Scientist: The binder covers a surface of the Bifidobacterium tail terminator formed by both ends of its chain and nearby loops and strands.

The target is: MALTLKGSWPAPLPIVIRWLADHDMKVLTEVPENLSDSLPVVVVSLAPGGSLDVGTYTSAPSLDVDVFAADHDSLDDLTCRLTAALSTLQGAGNQYGYVDSSTLTSFSEIADDDPTVLRCTATVTLSLRPQNINI

The starting 81-residue minibinder is: SEVELSEKLVKRVRKFAKKHGLNVSAGLVENKKDPDEGVVRFDFMKDGKSEYVLFDPEKKEIPEYHGDKELFEELKPVLLN

Backbone model:
């Protein structure tokens, strides 16, 4: 039987959100109004400018990852767990799609508007597998 | 856009995958600047290890391969003949 294929790339945010949730992390797509009541938390969003993939057969979107915590012990714990979870997102995925590789930058601590909140940020770049069907 | 893989090609790829104990899936990869230009991506998976090949069925070319070199040399005639 002949097989018909249709092209599409999976959305990167659902993949990462589910991946991190399956690794017991609280993940949001935007900073909540009552941030101090939600700590510790990870906020994941599309990086400015969207996908960096142009003109070829790849899709390599970048996501901003922000970690918010009330103290350095919580911040360090969550960033380490986040780094470990993403390091396993290689040739892997979930119901939202598969990722060939992921690359996470080092975290940089940045000031939050609320001085009682610690914050650090990094970027994760994914190499996505296109939507596919088993044969 | 869409691409149709012939029954003959699908059978050969499936047979190759079975010979090597691999699961295989296929997807269409479109050129973002020209959506009418696309290649087929075959993914071969076993025990968490994954390799893939890009195959242009119209030009009968293999633009890219990511995986074991020895496996690729055996895969080439499956795709090109």
């Amino acid at each position: 039987m002949a097989l018909t294929l249709k092209g599409s790339w999976p959305a990167p945010l659902p993949i990462v959100i589910r991946w991190l949730a399956d690794h017991d992390m609280k993940v949001l797509t935007e900073v909540p109004e009552n941030l101090s009541d939600s700590l510790p938390v990870v906020v994941v969003s599309l990086a400015p400018g969207g996908s960096l993939d142009v003109g070829t057969y790849t899709s390599a979107p970048s996501l901003d990852v922000d970690v918010f915590a009330a103290d350095h012990d919580s911040l360090d714990d969550l960033t380490c767990r986040l780094t470990a979870a993403l390091s396993t997102l290689q040739g892997a995925g979930n119901q939202y799609g598969y990722v060939d590789s992921s690359t996470l930058t080092s975290f940089s601590e940045i000031a939050d508007d609320d001085p009682t909140v610690l914050r650090c940020t990094a970027t994760v770049t994914l190499s996505l597998r296109p939507q596919n069907i088993n044969i | 856009s869409e691409v149709e893989l012939s029954e003959k090609l699908v059978k050969r790829v499936r047979k190759f995958a079975k010979k090597h104990g691999l699961n295989v899936s296929a997807g269409l990869v479109e050129n973002k600047k020209d959506p009418d230009e696309g290649v087929v991506r075959f993914d071969f998976m076993k025990d968490g290890k994954s390799e893939y090949v890009l195959f242009d069925p119209e030009k009968k070319e293999i633009p890219e391969y990511h995986g074991d070199k020895e496996l690729f040399e055996e895969l080439k005639p499956v795709l090109l003949n």

How do they meet?

Colleague: The binder's first strand pairs with the backbone of target L3 and L5, and its second with target I133 and I135. On its third, R41 and D43 form salt bridges with target D100 and R129, respectively. None of these binders has been made or assayed; structures and outcomes alike are computed.

Scientist: Would you expect the binder replacements L28A/Y52W to destabilise the complex?

Colleague: No, it is predicted to be stabilised, and this becomes the working design. On the second strand, alanine keeps leucine's contacts with target L5 and K6 but loses G7, whose backbone now bonds to binder S1. Fourth-strand W52, like the tyrosine, only grazes target D100. Neither replacement can be credited alone.

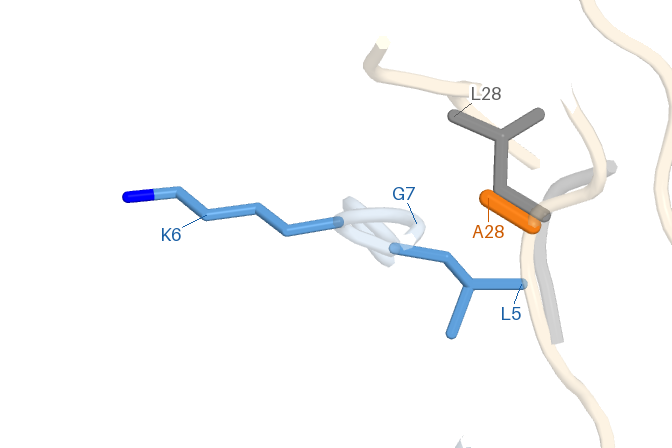
L28A beside target L5, K6 and G7, with the old side chain gray, the new orange and target residues blue. These views use one predicted model apiece and draw its polar contacts as dashes; the text counts only contacts that most of the models share.

Scientist: Is the V3Y/E4F variant better, worse or a tie?

Colleague: Worse, by prediction. On the first strand, position 3 keeps its backbone bond to target L5, while F4 rests against target A2 where glutamate skimmed L3 and T4. These contacts don't explain the decline.

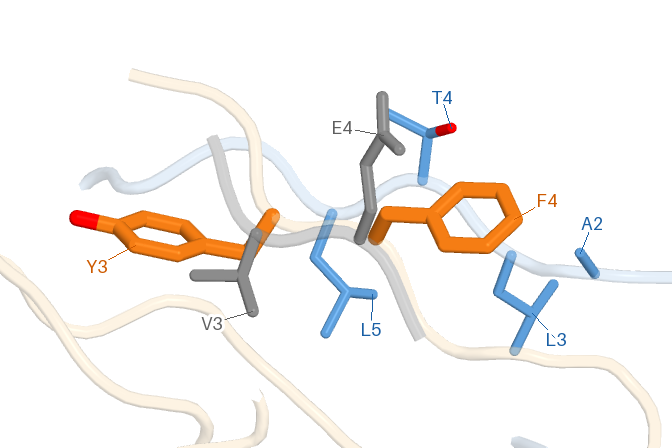
V3Y/E4F beside target A2, L3, T4 and L5.

Scientist: Your verdict on S1P/V29P: tighter, looser or the same binding?

Colleague: About the same in the model, so neither is kept. P1 retains serine's backbone bond to target G7 and adds packing there. Second-strand P29, like valine, meets target W9, Y57 and P130. Binder A28 and P63, however, lose touch with target K6 and Y57, respectively.

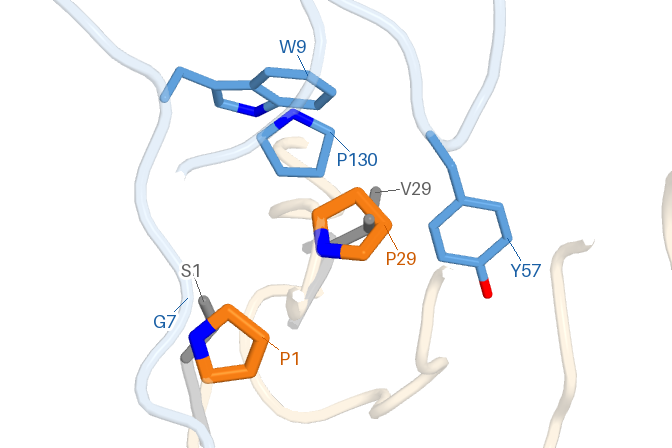
S1P/V29P beside target G7, W9, Y57 and P130.

Scientist: With R41I/K69G, is binding tightened or loosened?

Colleague: Greatly loosened, the prediction suggests, with no reliable bound arrangement. Isoleucine cannot reproduce arginine's salt bridge to target D100. K69 has no steady target contact, but glycine could weaken the binder's second helix, so either might contribute.

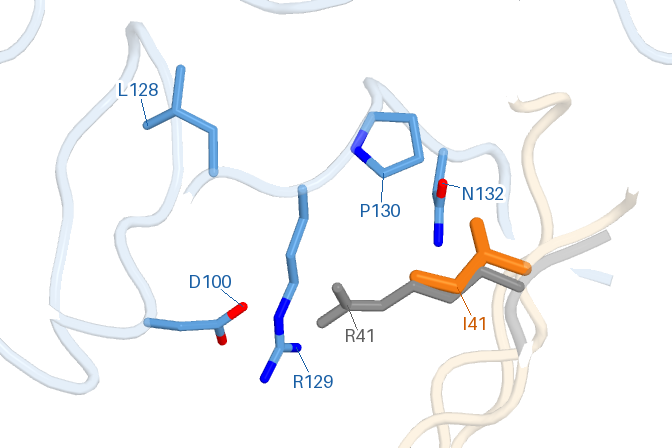
R41I beside target D100, R129 and P130.

Scientist: Does A26F/F42I leave binding increased, decreased or unchanged?

Colleague: Sharply decreased, as modelled, and the binder's placement becomes uncertain. Second-strand A26 nestles against target L5 and I135, and third-strand F42 also touches I135. Phenylalanine may overcrowd the first spot, while isoleucine may fill the second poorly.

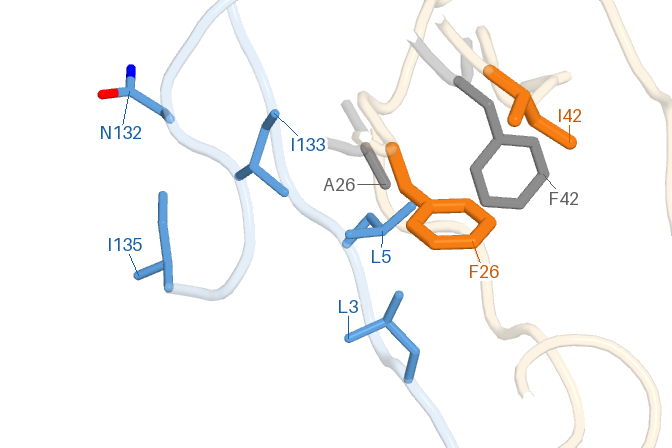
A26F/F42I beside target L5, I133 and I135.

Scientist: Does R14E improve recognition of the target?

Colleague: No, predicted recognition is essentially unaffected, and the working design stays. Arginine, on the first helix, lies against target I135 and hydrogen-bonds to its backbone; glutamate hardly reaches it. Binder W52 gains contact with target D100. The lost bond seems dispensable.

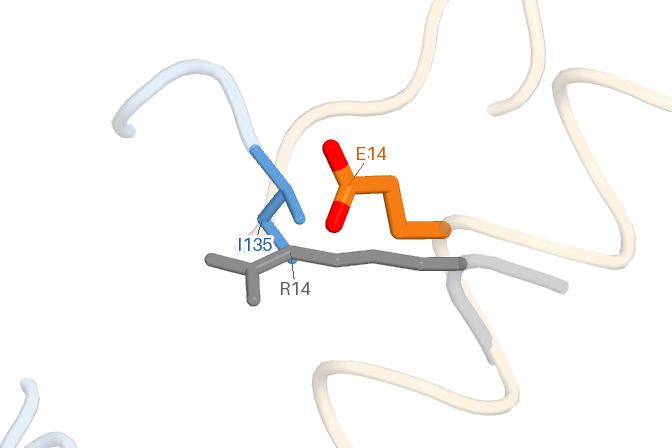
R14E beside target I135.

Scientist: Would you expect V10A/A26E to destabilise the complex?

Colleague: Yes, severely; the prediction finds no convincing fit. Shortening first-helix V10 probably sacrifices its packing with target L3, and glutamate at 26 would put a charge against hydrophobic target L5 and I135.

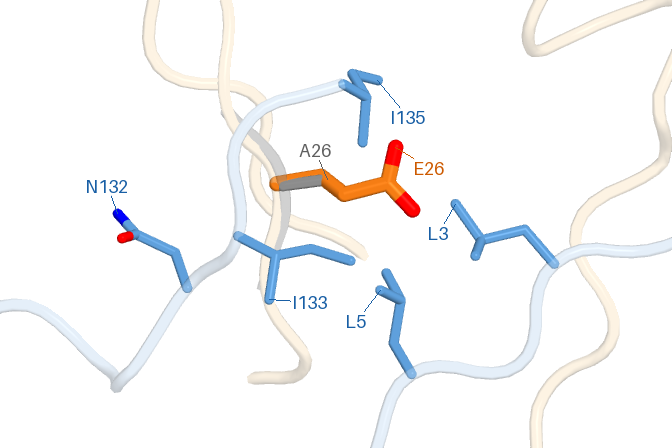
A26E laid onto the earlier design's pose, beside target L5, I133 and I135.

Scientist: How would you tag R14E/A28Y: better, worse or tie?

Colleague: Better, as computed, and both enter the working design. Y28 spans target L5, K6 and G7, where alanine misses G7. E14 touches target I135 without arginine's hydrogen bond. Binder V3 gains packing with target L5 and binder K32 a hydrogen bond to target T58, though binder P63 leaves target Y57. Since R14E alone changes little, the gain probably comes from tyrosine's broad ring.

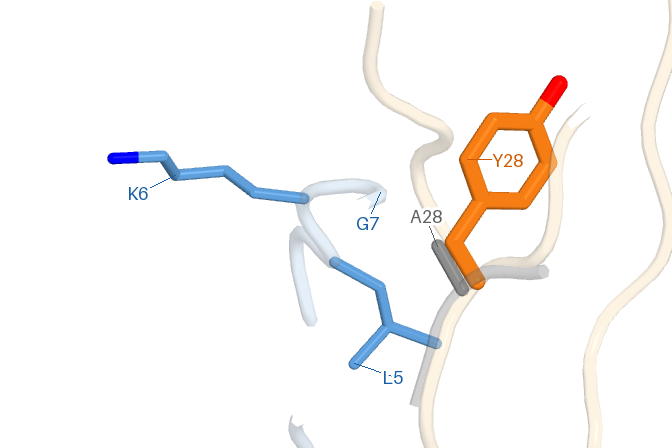
A28Y beside target L5, K6 and G7.

Scientist: Give a verdict on Y28L/K32P: tighter, looser or the same?

Colleague: Far looser in the prediction, with no dependable docking. Binder loop residue K32 hydrogen-bonds to target G55, T56 and T58. Proline lacks both lysine's amine and a backbone NH, so it may break that network, while leucine gives up the ring at 28.

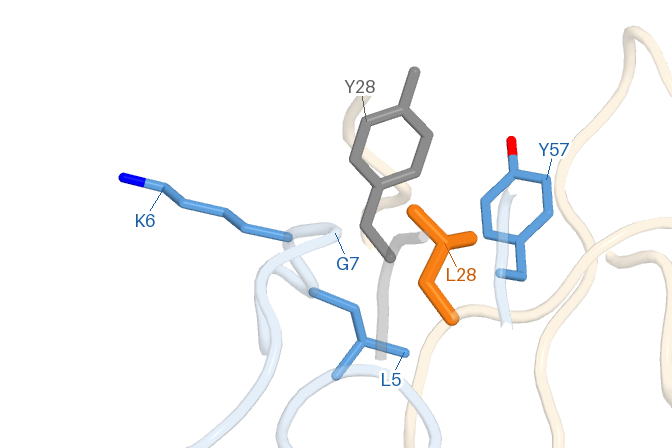
Y28L beside target L5, K6, G7 and Y57.

Scientist: Does Y28H/K32Y tighten or loosen binding?

Colleague: It is predicted to loosen it greatly, leaving the new contacts unclear. Histidine offers target L5 a smaller, more polar ring, and tyrosine may fit the target loop around T56 less well than flexible lysine. Their effects can't be separated.

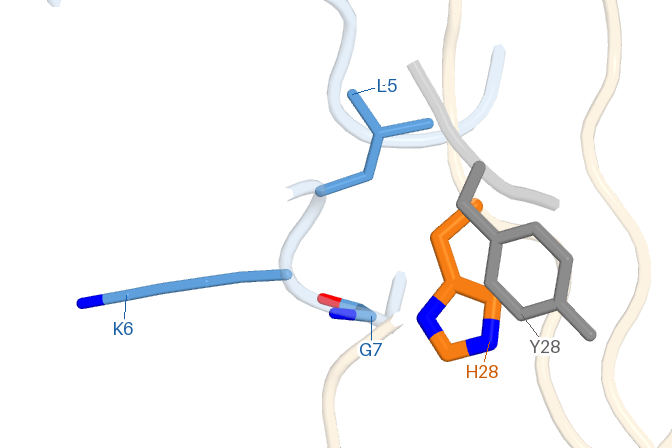
Y28H beside target L5, K6 and G7.

Scientist: Classify binding with Y28I/R41H: increased, decreased or unchanged?

Colleague: Heavily decreased, according to the model, which cannot place the binder reliably. Branched isoleucine may cover target L5 through G7 poorly, and histidine, short and mostly neutral, is unlikely to maintain the salt bridge to target D100.

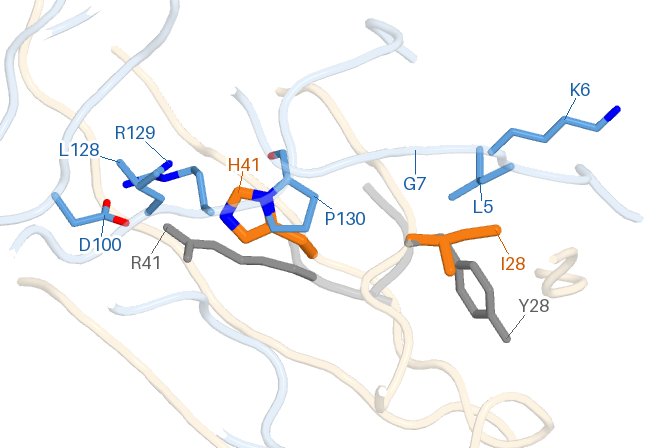
Y28I/R41H beside target L5, G7, D100 and R129.

Scientist: Does E7I/V39L confer improved recognition?

Colleague: No, predicted recognition worsens greatly, with no settled binding geometry. First-helix E7 hydrogen-bonds to the backbone of target M1, which isoleucine's side chain cannot do. Third-strand V39 lies against target Y57, where leucine may fit badly.

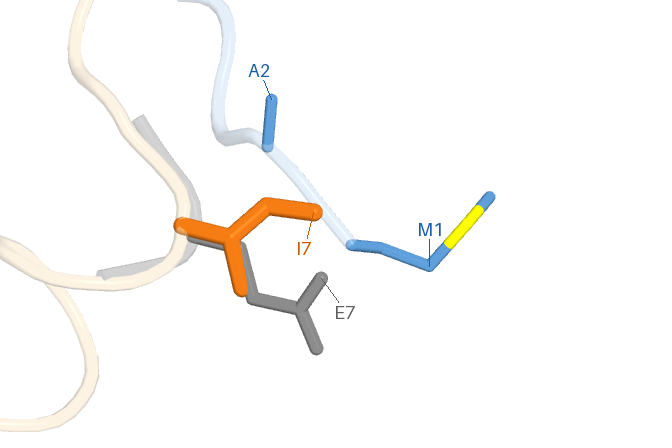
E7I laid onto the earlier design's pose, beside target M1 and A2.

Scientist: Would you expect R41K to destabilise the complex?

Colleague: Yes, the predicted loss is large, and no trustworthy arrangement remains. Lysine keeps the charge, so charge alone seems insufficient. Arginine's longer reach and flat guanidinium group may let it pair with target D100 while lying against R129 and P130. That also fits the isoleucine and histidine variants.

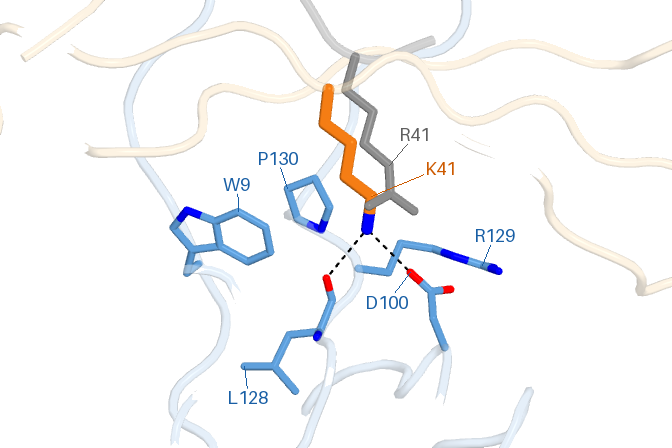
R41K beside target D100, R129 and P130.

Scientist: Is V13A better, worse or a tie?

Colleague: Better, by prediction, and it joins the working design. This first-helix valine only brushes target I135, and alanine makes no consistent contact. Elsewhere, binder G27 and D43 gain hydrogen bonds to target N132 and binder M45 meets target Y98, while binder A26 loses target I135. The benefit looks indirect, perhaps from letting the binder settle differently.

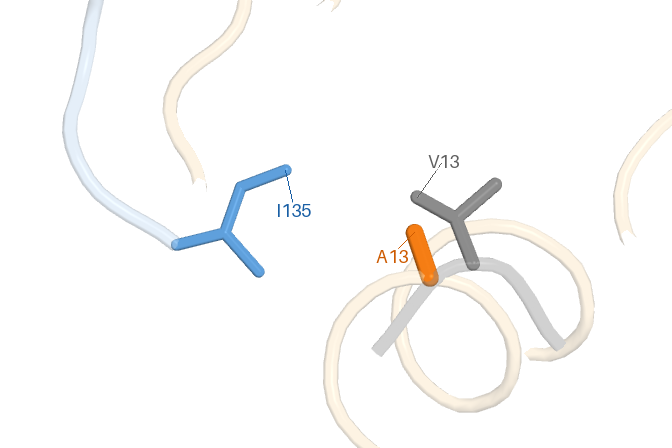
V13A beside target I135.

Scientist: Your verdict on V40L: tighter, looser or the same?

Colleague: Much looser, as computed, with no clear bound position. Third-strand V40 sits against target L5. Leucine is hydrophobic too, so its extra size or different branching is the likely problem.

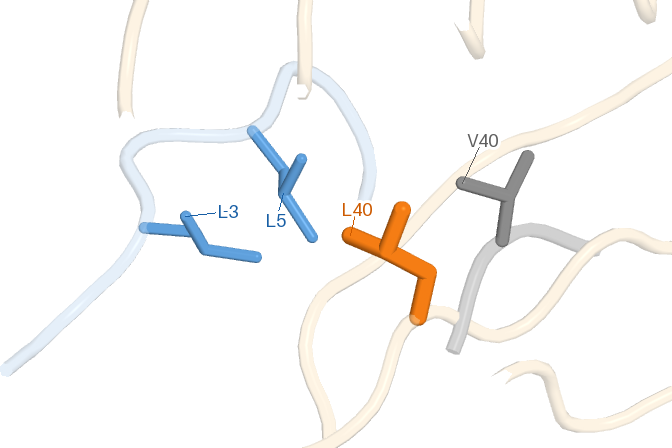
V40L beside target L3 and L5.

Scientist: With V39F, is binding tightened or loosened?

Colleague: Markedly loosened in the model, and the docking is unresolved. A ring might in principle stack with target Y57, but valine's spot may lack room, which would also fit the variant carrying V39L.

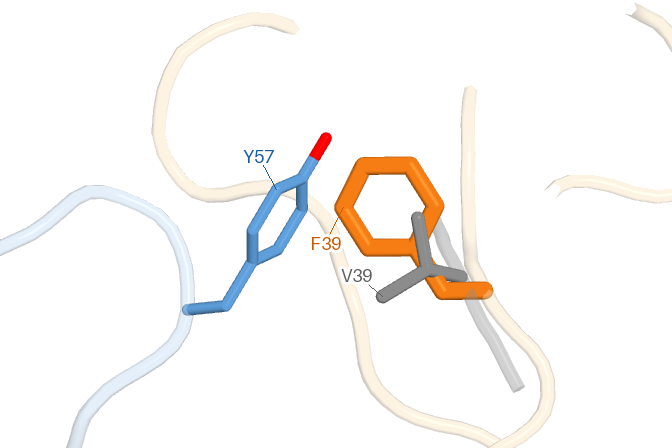
V39F laid onto the earlier design's pose, beside target Y57.

Scientist: Is binding increased, decreased or unchanged by E7V/A26S?

Colleague: Steeply decreased, the prediction indicates, with no credible placement. Valine cannot supply glutamate's hydrogen bond to target M1. Serine could keep the backbone bond to target I133 but would put a hydroxyl beside hydrophobic L5. Either replacement could be responsible.

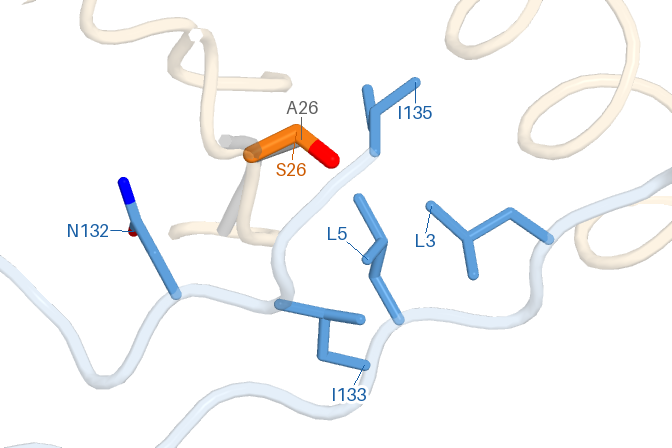
A26S laid onto the earlier design's pose, beside target L5, I133 and I135.

Scientist: Which design comes out best overall?

Colleague: The one carrying V13A/R14E/L28Y/Y52W, which is predicted to be far better than the start and has a confidently modelled interface.

Its sequence is: SEVELSEKLVKRAEKFAKKHGLNVSAGYVENKKDPDEGVVRFDFMKDGKSEWVLFDPEKKEIPEYHGDKELFEELKPVLLN

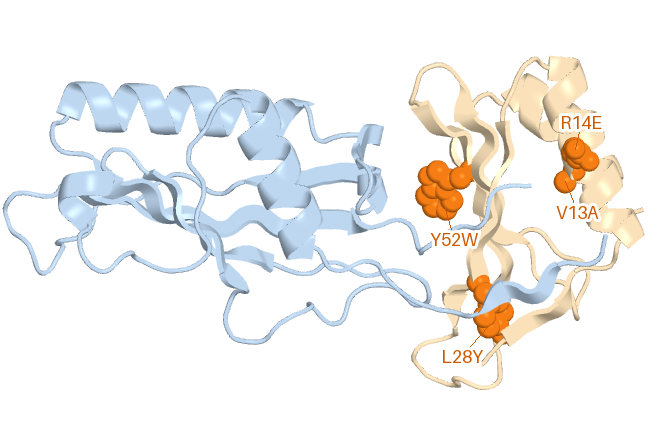
The final complex, target pale blue and binder pale orange, with side chains that differ from the start as orange spheres.

Scientist: What does this target want from a binder?

Colleague: The predictions favor backbone pairing with both ends of the target, through binder V3 and L5 at one end and V24 and A26 at the other. They favor arginine at binder position 41 for target D100, tyrosine at 28 over target L5 and G7, and compact valines at 39 and 40 against target Y57 and L5. Alanine at 13 seems to help indirectly, while position 14 accepts either charge.

Binder A26 and the hydrogen-bonding E7 and K32 also look worth keeping, though that evidence comes only from paired replacements. The predictions argue against extra bulk at 39 or 40, probably against large or polar side chains at 26, and against replacing R41, even with lysine.